# Fitting a nanobody to a DUF559 domain

A surface crowded with charges poses a chemical problem: each charged group a binder covers loses some of its water, and something must repay that loss. This site, on a DUF559 domain-containing protein, mixes acidic helices with an arginine-bearing strand and an exposed tryptophan. The binder is a 115-residue nanobody, numbered sequentially along its chain. Every structure and every change in binding described here is a prediction, not a measurement.

Target sequence: MQNNPFAREMRSDPTPAEREFWTLLLPFRENGWHIRRQAPIGSFVVDFVCKRIGVIFEIDGETHYIDGAAEKDAARTAYLASRGYRVVRFTNDEVLRESDGVYWELMDLFGDPAEGWAVPENWQK

Starting nanobody: QVQLQESGGGLVQAGGSLRLSCAVSGITSRIQYMYWYRQAPGKQRELVAIINERGNTRYADSAKGRFTISRDNTKNTVYLQMDNLKPEDTAVYYCNARTYTYRYWGQGTQVTVSS

Predicted complex (target, then binder):
Amino acid sequence: MQNNPFAREMRSDPTPAEREFWTLLLPFRENGWHIRRQAPIGSFVVDFVCKRIGVIFEIDGETHYIDGAAEKDAARTAYLASRGYRVVRFTNDEVLRESDGVYWELMDLFGDPAEGWAVPENWQK
Amino acid sequence: QVQLQESGGGLVQAGGSLRLSCAVSGITSRIQYMYWYRQAPGKQRELVAIINERGNTRYADSAKGRFTISRDNTKNTVYLQMDNLKPEDTAVYYCNARTYTYRYWGQGTQVTVSS
């Protein structure tokens, strides 16, 4: 069995924003959504992935700009898209300071956990 | 050059209505979410409402039943219909447009509700 040393290393030392995002995911994970941290996809290691709906979340701790991040990671994003994943990016500040908006985007993707589990109808189209 | 322009704010008496608009220009990507936020003087900015590309909406508890968010995807415009306004709704209202990768903010429009 081949271990991915980058995945192991990153899982042992999450940033504050990655810890907060994992906490924001808790109601959805308790509703049965399977989300992996520091998951290898091809040659890349992604911060979070839900394979069931093909979504990768990236918490961008390396830039302090919202503008321009896509050009920096365009090849990575294009590769992940070719594998059936859309990449949703949040900055550290969005997760730590604007978490209500982040949580509402998560509810749009996964459904409101207070209303029980169900894939929202708009995801099946 | 992406620009968000809010309009429709102003002074209104309690119990009245206003309709805010926010037009987005200069964007070539699909806009996944459009938001309204508000910030009263001396307070933290708070989320009011969100609408996704398909028209599904969510509201903060303070807005439920009184405010309605809607969007016109052909004009890249989001609206906030505010009914039964209260003095505590007084704030600068900001629109926000989000693609999966980027978030863009407007400059805000003042709403003042007099008692």
């Amino acid at each position: 069995m081949q271990n991915n040393p980058f995945a192991r290393e990153m899982r042992s030392d999450p940033t504050p924003a990655e810890r907060e995002f994992w906490t924001l995911l808790l109601p959805f994970r308790e509703n049965g959504w399977h989300i992996r941290r520091q998951a290898p996809i091809g040659s890349f290691v992604v911060d979070f992935v839900c394979k069931r709906i093909g979504v990768i979340f990236e918490i961008d701790g390396e830039t302090h700009y919202i503008d321009g991040a896509a050009e920096k990671d365009a090849a990575r994003t294009a590769y992940l898209a070719s594998r059936g994943y859309r990449v949703v990016r949040f900055t550290n500040d969005e997760v730590l300071r604007e978490s209500d908006g982040v949580y509402w985007e998560l509810m749009d993707l996964f459904g409101d956990p207070a209303e029980g589990w169900a894939v929202p109808e708009n995801w099946q189209k | 050059q992406v620009q968000l322009q809010e309009s429709g704010g102003g002074l209104v008496q309690a119990g009245g209505s206003l309709r805010l608009s926010c037009a987005v220009s200069g964007i070539t990507s699909r806009i996944q979410y459009m938001y309204w936020y508000r910030q009263a003087p001396g307070k933290q900015r708070e989320l009011v409402a969100i609408i996704n590309e398909r028209g599904n909406t969510r509201y903060a508890d303070s807005a439920k039943g009184r405010f309605t968010i809607s969007r016109d995807n052909t004009k890249n415009t989001v609206y906030l219909q505010m009914d039964n306004l209260k003095p505590e709704d007084t704030a600068v209202y900001y629109c926000n447009a989000r693609t999966y990768t980027y978030r863009y903010w407007g400059q805000g429009t003042q709403v003042t509700v007099s008692s």

In the starting model, the nanobody's CDR1 and CDR2 loops face the target helix carrying W104, E105 and D108, while CDR3 runs along the target strand from R86 to F90. Each step mutates the reference, meaning the best design so far, and is compared with it. Mutations are always in the binder.

## Step 1: I50V

The binder with I50V is predicted to underperform the reference. In CDR2, I50 rests against target W104; with valine, the complex cannot be modelled with confidence. Valine is one carbon shorter and may not reach the ring as well. Isoleucine stays.

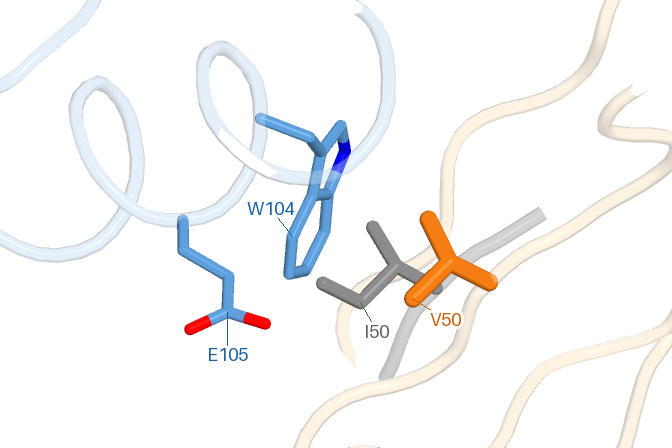
I50V near target W104 and E105, with the old side chain gray, the new one orange and target residues blue. The close-ups each come from a single predicted structure, whose polar contacts are dashed; a bond that most other predictions lack is treated as absent in the text.

## Step 2: R103Y and Y104K

Put simply, R103Y with Y104K is expected to make this binder stick less tightly. In CDR3, R103 forms a salt bridge with target E94, while Y104 has no lasting contact. The mutant's placement is uncertain. Losing the charge pair is a plausible cause, but the mutations cannot be separated, and neither is kept.

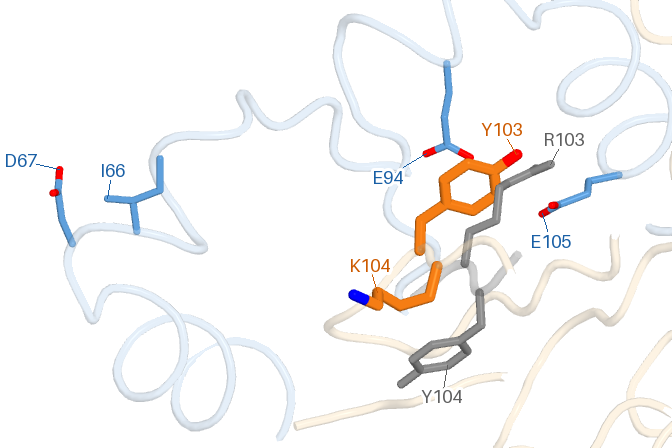
R103Y and Y104K near target I66, D67, E94 and E105.

## Step 3: Y33F and R58H

With Y33F and R58H, the binder is predicted to hold the target less firmly. Y33 in CDR1 hydrogen-bonds to target D108, and R58 in CDR2 lies against target W104 and M107 while pairing with D112. Phenylalanine lacks the hydroxyl, and histidine is shorter than arginine and mostly neutral. Either could matter, but no reliable arrangement emerges. Both are dropped.

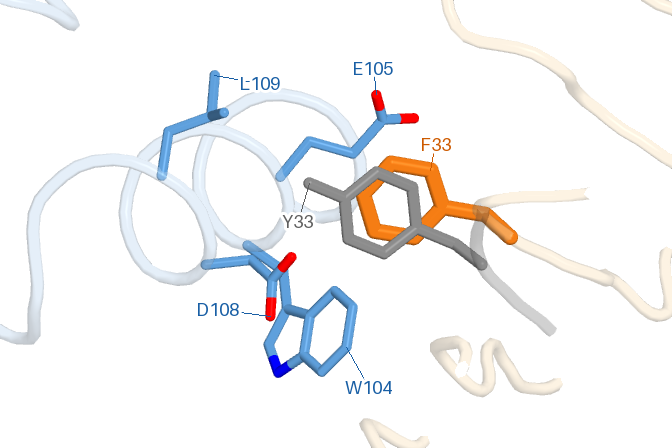
Y33F near target W104, E105, D108 and L109.

## Step 4: R98Q

The R98Q binder falls far short of the reference in predicted binding. R98 in CDR3 bridges to target E94 and E105, touches F90 and hydrogen-bonds to the R89 backbone. The glutamine version finds no dependable position. Glutamine can donate hydrogen bonds but is uncharged, which suggests that this acidic spot needs a cation. The reference stands.

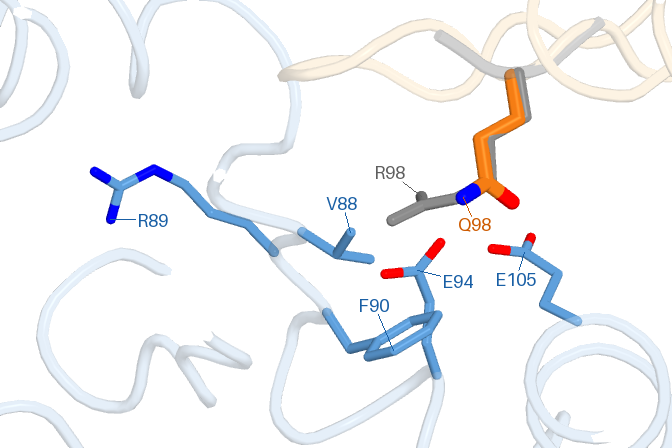
R98Q overlaid on the reference pose, near target V88, R89, F90, E94 and E105.

## Step 5: Y33R

In plain terms, Y33R makes the modelled binder stick far less tightly. Y33 lies against target E105 and D108, so a positive charge looks attractive, yet the arginine mutant cannot be placed reliably. Nearby acids apparently do not guarantee that a long, flexible cation will fit. Tyrosine remains.

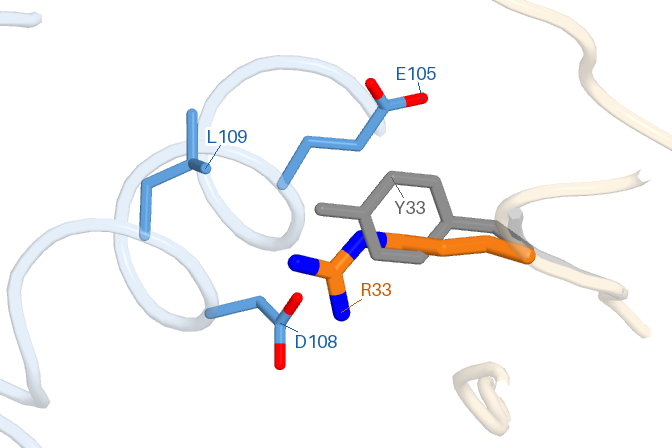
Y33R overlaid on the reference pose, near target E105, D108 and L109.

## Step 6: R58Y and R98K

With R58Y and R98K, the binder is predicted to hold the target more firmly. Y58 gives up arginine's bridge to target D112 and settles over D100, G101 and W104. Glycine has no side chain, so G101 plausibly leaves room for a flat ring. K98 keeps the links to target E105 and the R89 backbone, though not to E94.

The binder also shifts: its framework Q44 and R45 reach target R97, while L47 leaves target D100 and W104. Neither mutation can take the credit alone, and the pair becomes the reference.

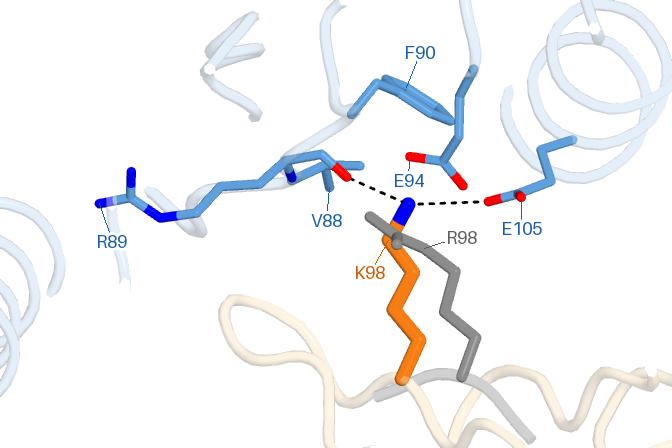
R98K near target V88, R89, F90, E94 and E105.

## Step 7: Y58W

The binder with Y58W roughly matches the reference in predicted binding. Tryptophan still covers target D100 and W104 but loses G101, and small gains and losses appear elsewhere. This patch seems to accept either ring without rewarding the larger one. Y58 stays.

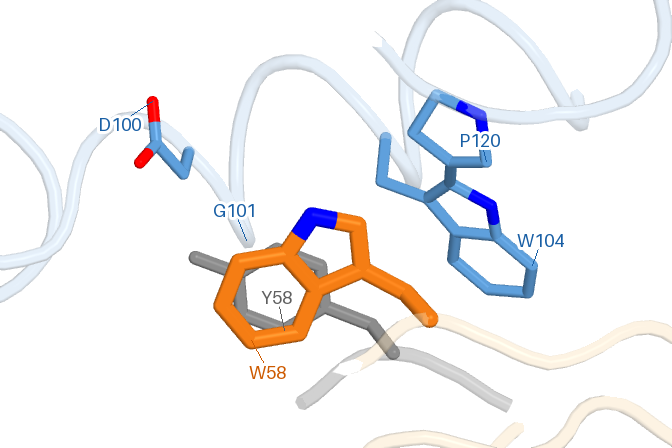
Y58W near target D100, G101, W104 and P120.

## Step 8: Y33F

Simply put, Y33F alone is expected to loosen binding greatly. Phenylalanine touches target W104, E105 and D108 as tyrosine does, but the hydrogen bond to D108 disappears, along with some contacts elsewhere. A ring that covers a carboxylate without offering it a partner probably leaves the cost of displaced water unpaid. The mutation is rejected.

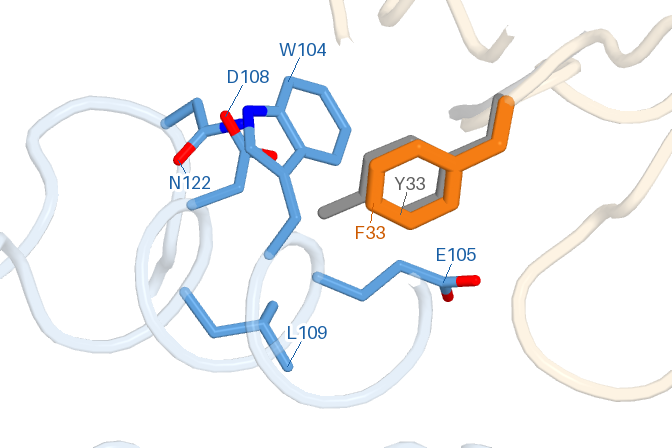
Y33F near target W104, E105, D108, L109 and N122.

## Step 9: Y35H

With Y35H, the modelled binder holds the target about as firmly. Histidine at this CDR1 position preserves the hydrogen bond to target E105 while losing tyrosine's broader contact with it. The polar link may matter more than ring size. The reference keeps Y35.

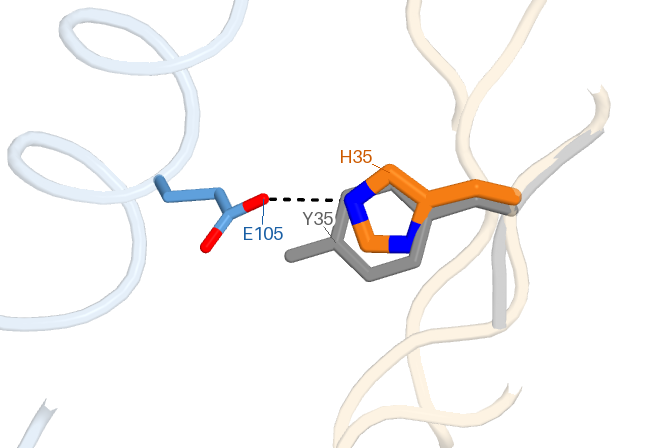
Y35H near target E105.

## Step 10: Y33R

The binder with Y33R, now alongside Y58 and K98, is predicted to underperform the reference by a wide margin. The tyrosine that meets target W104, E105 and D108 is gone, and again no trustworthy complex appears. The changed background does not rescue arginine, so it is discarded.

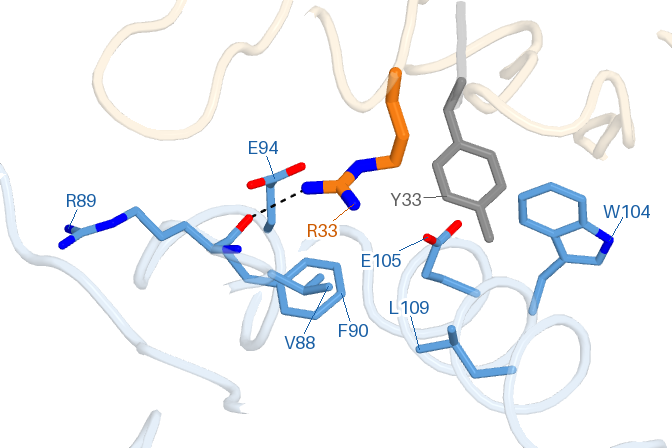
Y33R near target V88, R89, F90, E94, W104, E105 and L109.

## Step 11: Y33K

Put simply, Y33K is predicted to make the binder stick less tightly. Lysine still touches target W104 and E105 and replaces the hydrogen bond to D108 with a salt bridge. Meanwhile, binder Y100 and Y102 lose their hydrogen bonds to target R86 and the A74 backbone. The new charge pair apparently does not offset what is lost, and Y33 stays.

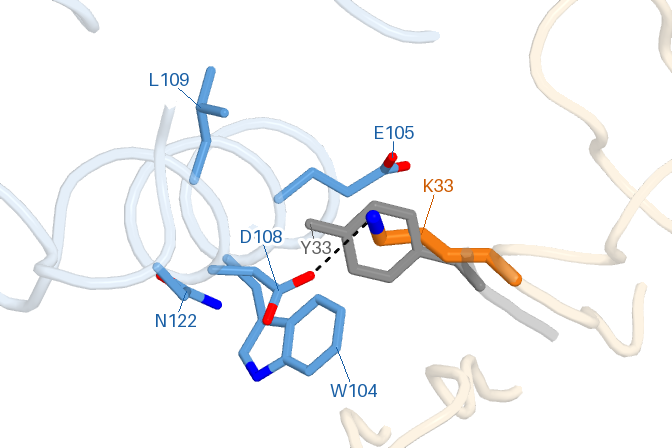
Y33K near target W104, E105, D108, L109 and N122.

## Step 12: Y33I and N52L

With Y33I and N52L, the computed hold on the target is far weaker. Both Y33 and CDR2's N52 touch target W104 and hydrogen-bond to D108. Their hydrocarbon replacements cannot donate such bonds, and the complex becomes uncertain. Stranding D108 is a likely explanation, though the blame cannot be divided. Neither is retained.

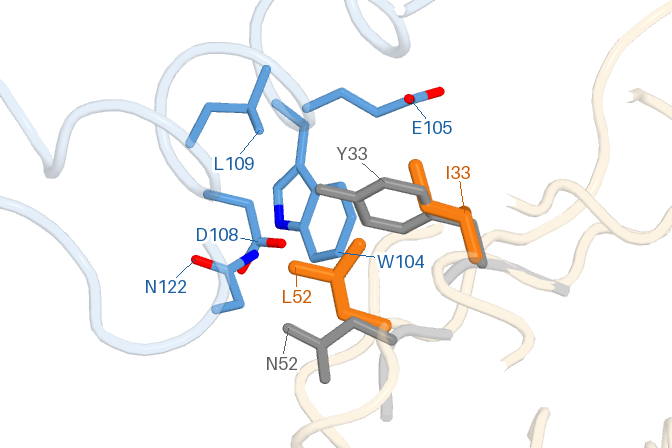
Y33I and N52L overlaid on the reference pose, near target W104, E105, D108, L109 and N122.

## Step 13: I50M

The I50M binder is predicted to be about level with the reference. Methionine keeps target W104 but loses G101, and the framework trades contacts with target R97 for others with E98, D100 and W104. Taken with valine's result, this suggests a need for enough nonpolar reach, with some freedom of shape. I50 stays.

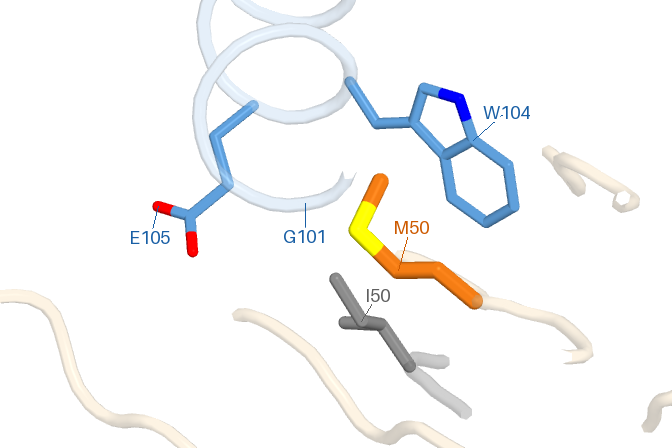
I50M near target G101, W104 and E105.

## Step 14: N52H

In short, N52H is expected to make the binder stick far less tightly. Asparagine's compact amide lies against target W104 and bonds to D108; with histidine, the modelled position is unreliable. Histidine can also donate a hydrogen bond, so size or geometry may be the obstacle. N52 is kept.

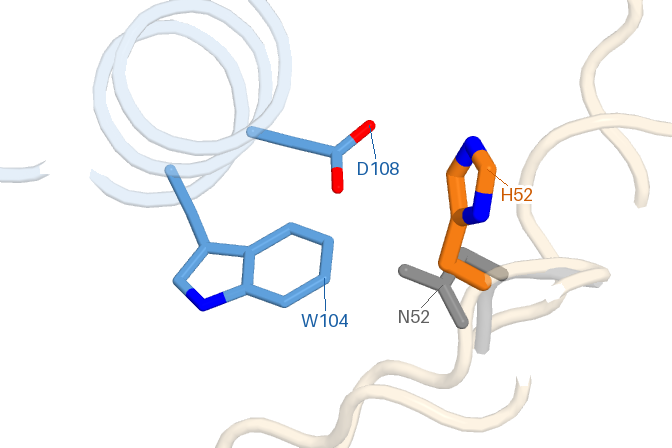
N52H near target W104 and D108.

## Step 15: Y100D

With Y100D, the binder is predicted to grip the target more firmly. At this CDR3 position, tyrosine's hydrogen bond to target R86 gives way to a salt bridge. Binder D100 also touches target V88 and pairs backbone to backbone with R89. A short acid plausibly complements the arginine while letting the loop lie close to the strand. Some framework contacts are exchanged, and this design becomes the reference.

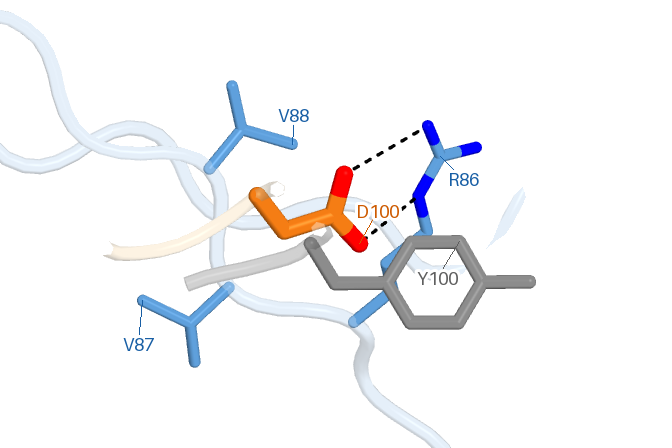
Y100D near target R86, V87 and V88.

## Step 16: Y33T

The binder with Y33T is predicted to outbind the reference. Threonine only grazes target E105, giving up tyrosine's contacts with W104 and D108. The binder shifts: its Q32 hydrogen-bonds to the target V87 backbone and Y35 leans on E105, although R30 comes close to the like-charged target R86.

These contacts do not fully explain the gain. Perhaps a small polar residue permits a new fit, whereas the larger replacements disturb the old one without making room. T33 joins the reference.

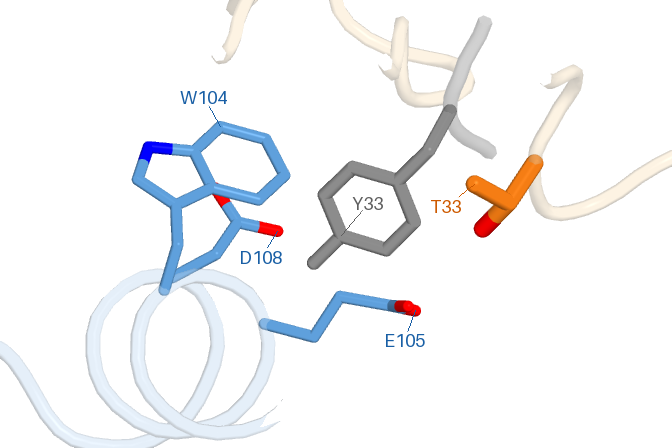
Y33T near target W104, E105 and D108.

## Step 17: Y58G

Put simply, Y58G makes predicted binding far looser. Glycine removes the ring covering target D100, G101 and W104, and the binder has no well-defined placement. The lost surface is a likely cause, perhaps with added backbone flexibility. Y58 is retained.

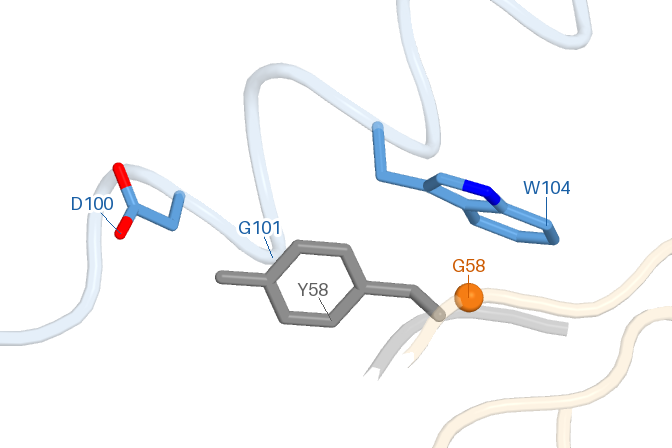
Y58G near target D100, G101 and W104.

## What this target wants from a binder

The best design carries Y33T, R58Y, R98K and Y100D. Its interface is modelled confidently, and its predicted binding is far better than the starting nanobody's.

Final nanobody: QVQLQESGGGLVQAGGSLRLSCAVSGITSRIQTMYWYRQAPGKQRELVAIINERGNTYYADSAKGRFTISRDNTKNTVYLQMDNLKPEDTAVYYCNAKTDTYRYWGQGTQVTVSS

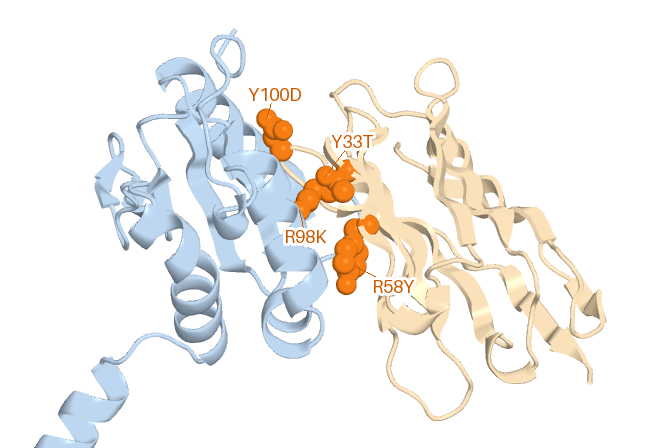
The final complex, with the target pale blue, the binder pale orange and side chains that differ from the start as orange spheres.

Around target G101 and W104, the predictions favor an aromatic ring at binder position 58 and isoleucine or methionine at 50. Target E105 is best served by a cation at 98 and a hydrogen-bond donor at 35, while target R86 suits an aspartate at 100. Binder R103 pairs with target E94, and N52 with target D108, which R54 and N56 also engage in the final model. At position 33, the predictions favor small, polar threonine, though it is tested only alongside Y58, K98 and D100.

They disfavor shrinking 50 or 58, neutralizing 98, enlarging 52, and placing a long cation or a ring without a hydroxyl at 33. Above all, they favor giving each covered charge a partner of suitable size and shape.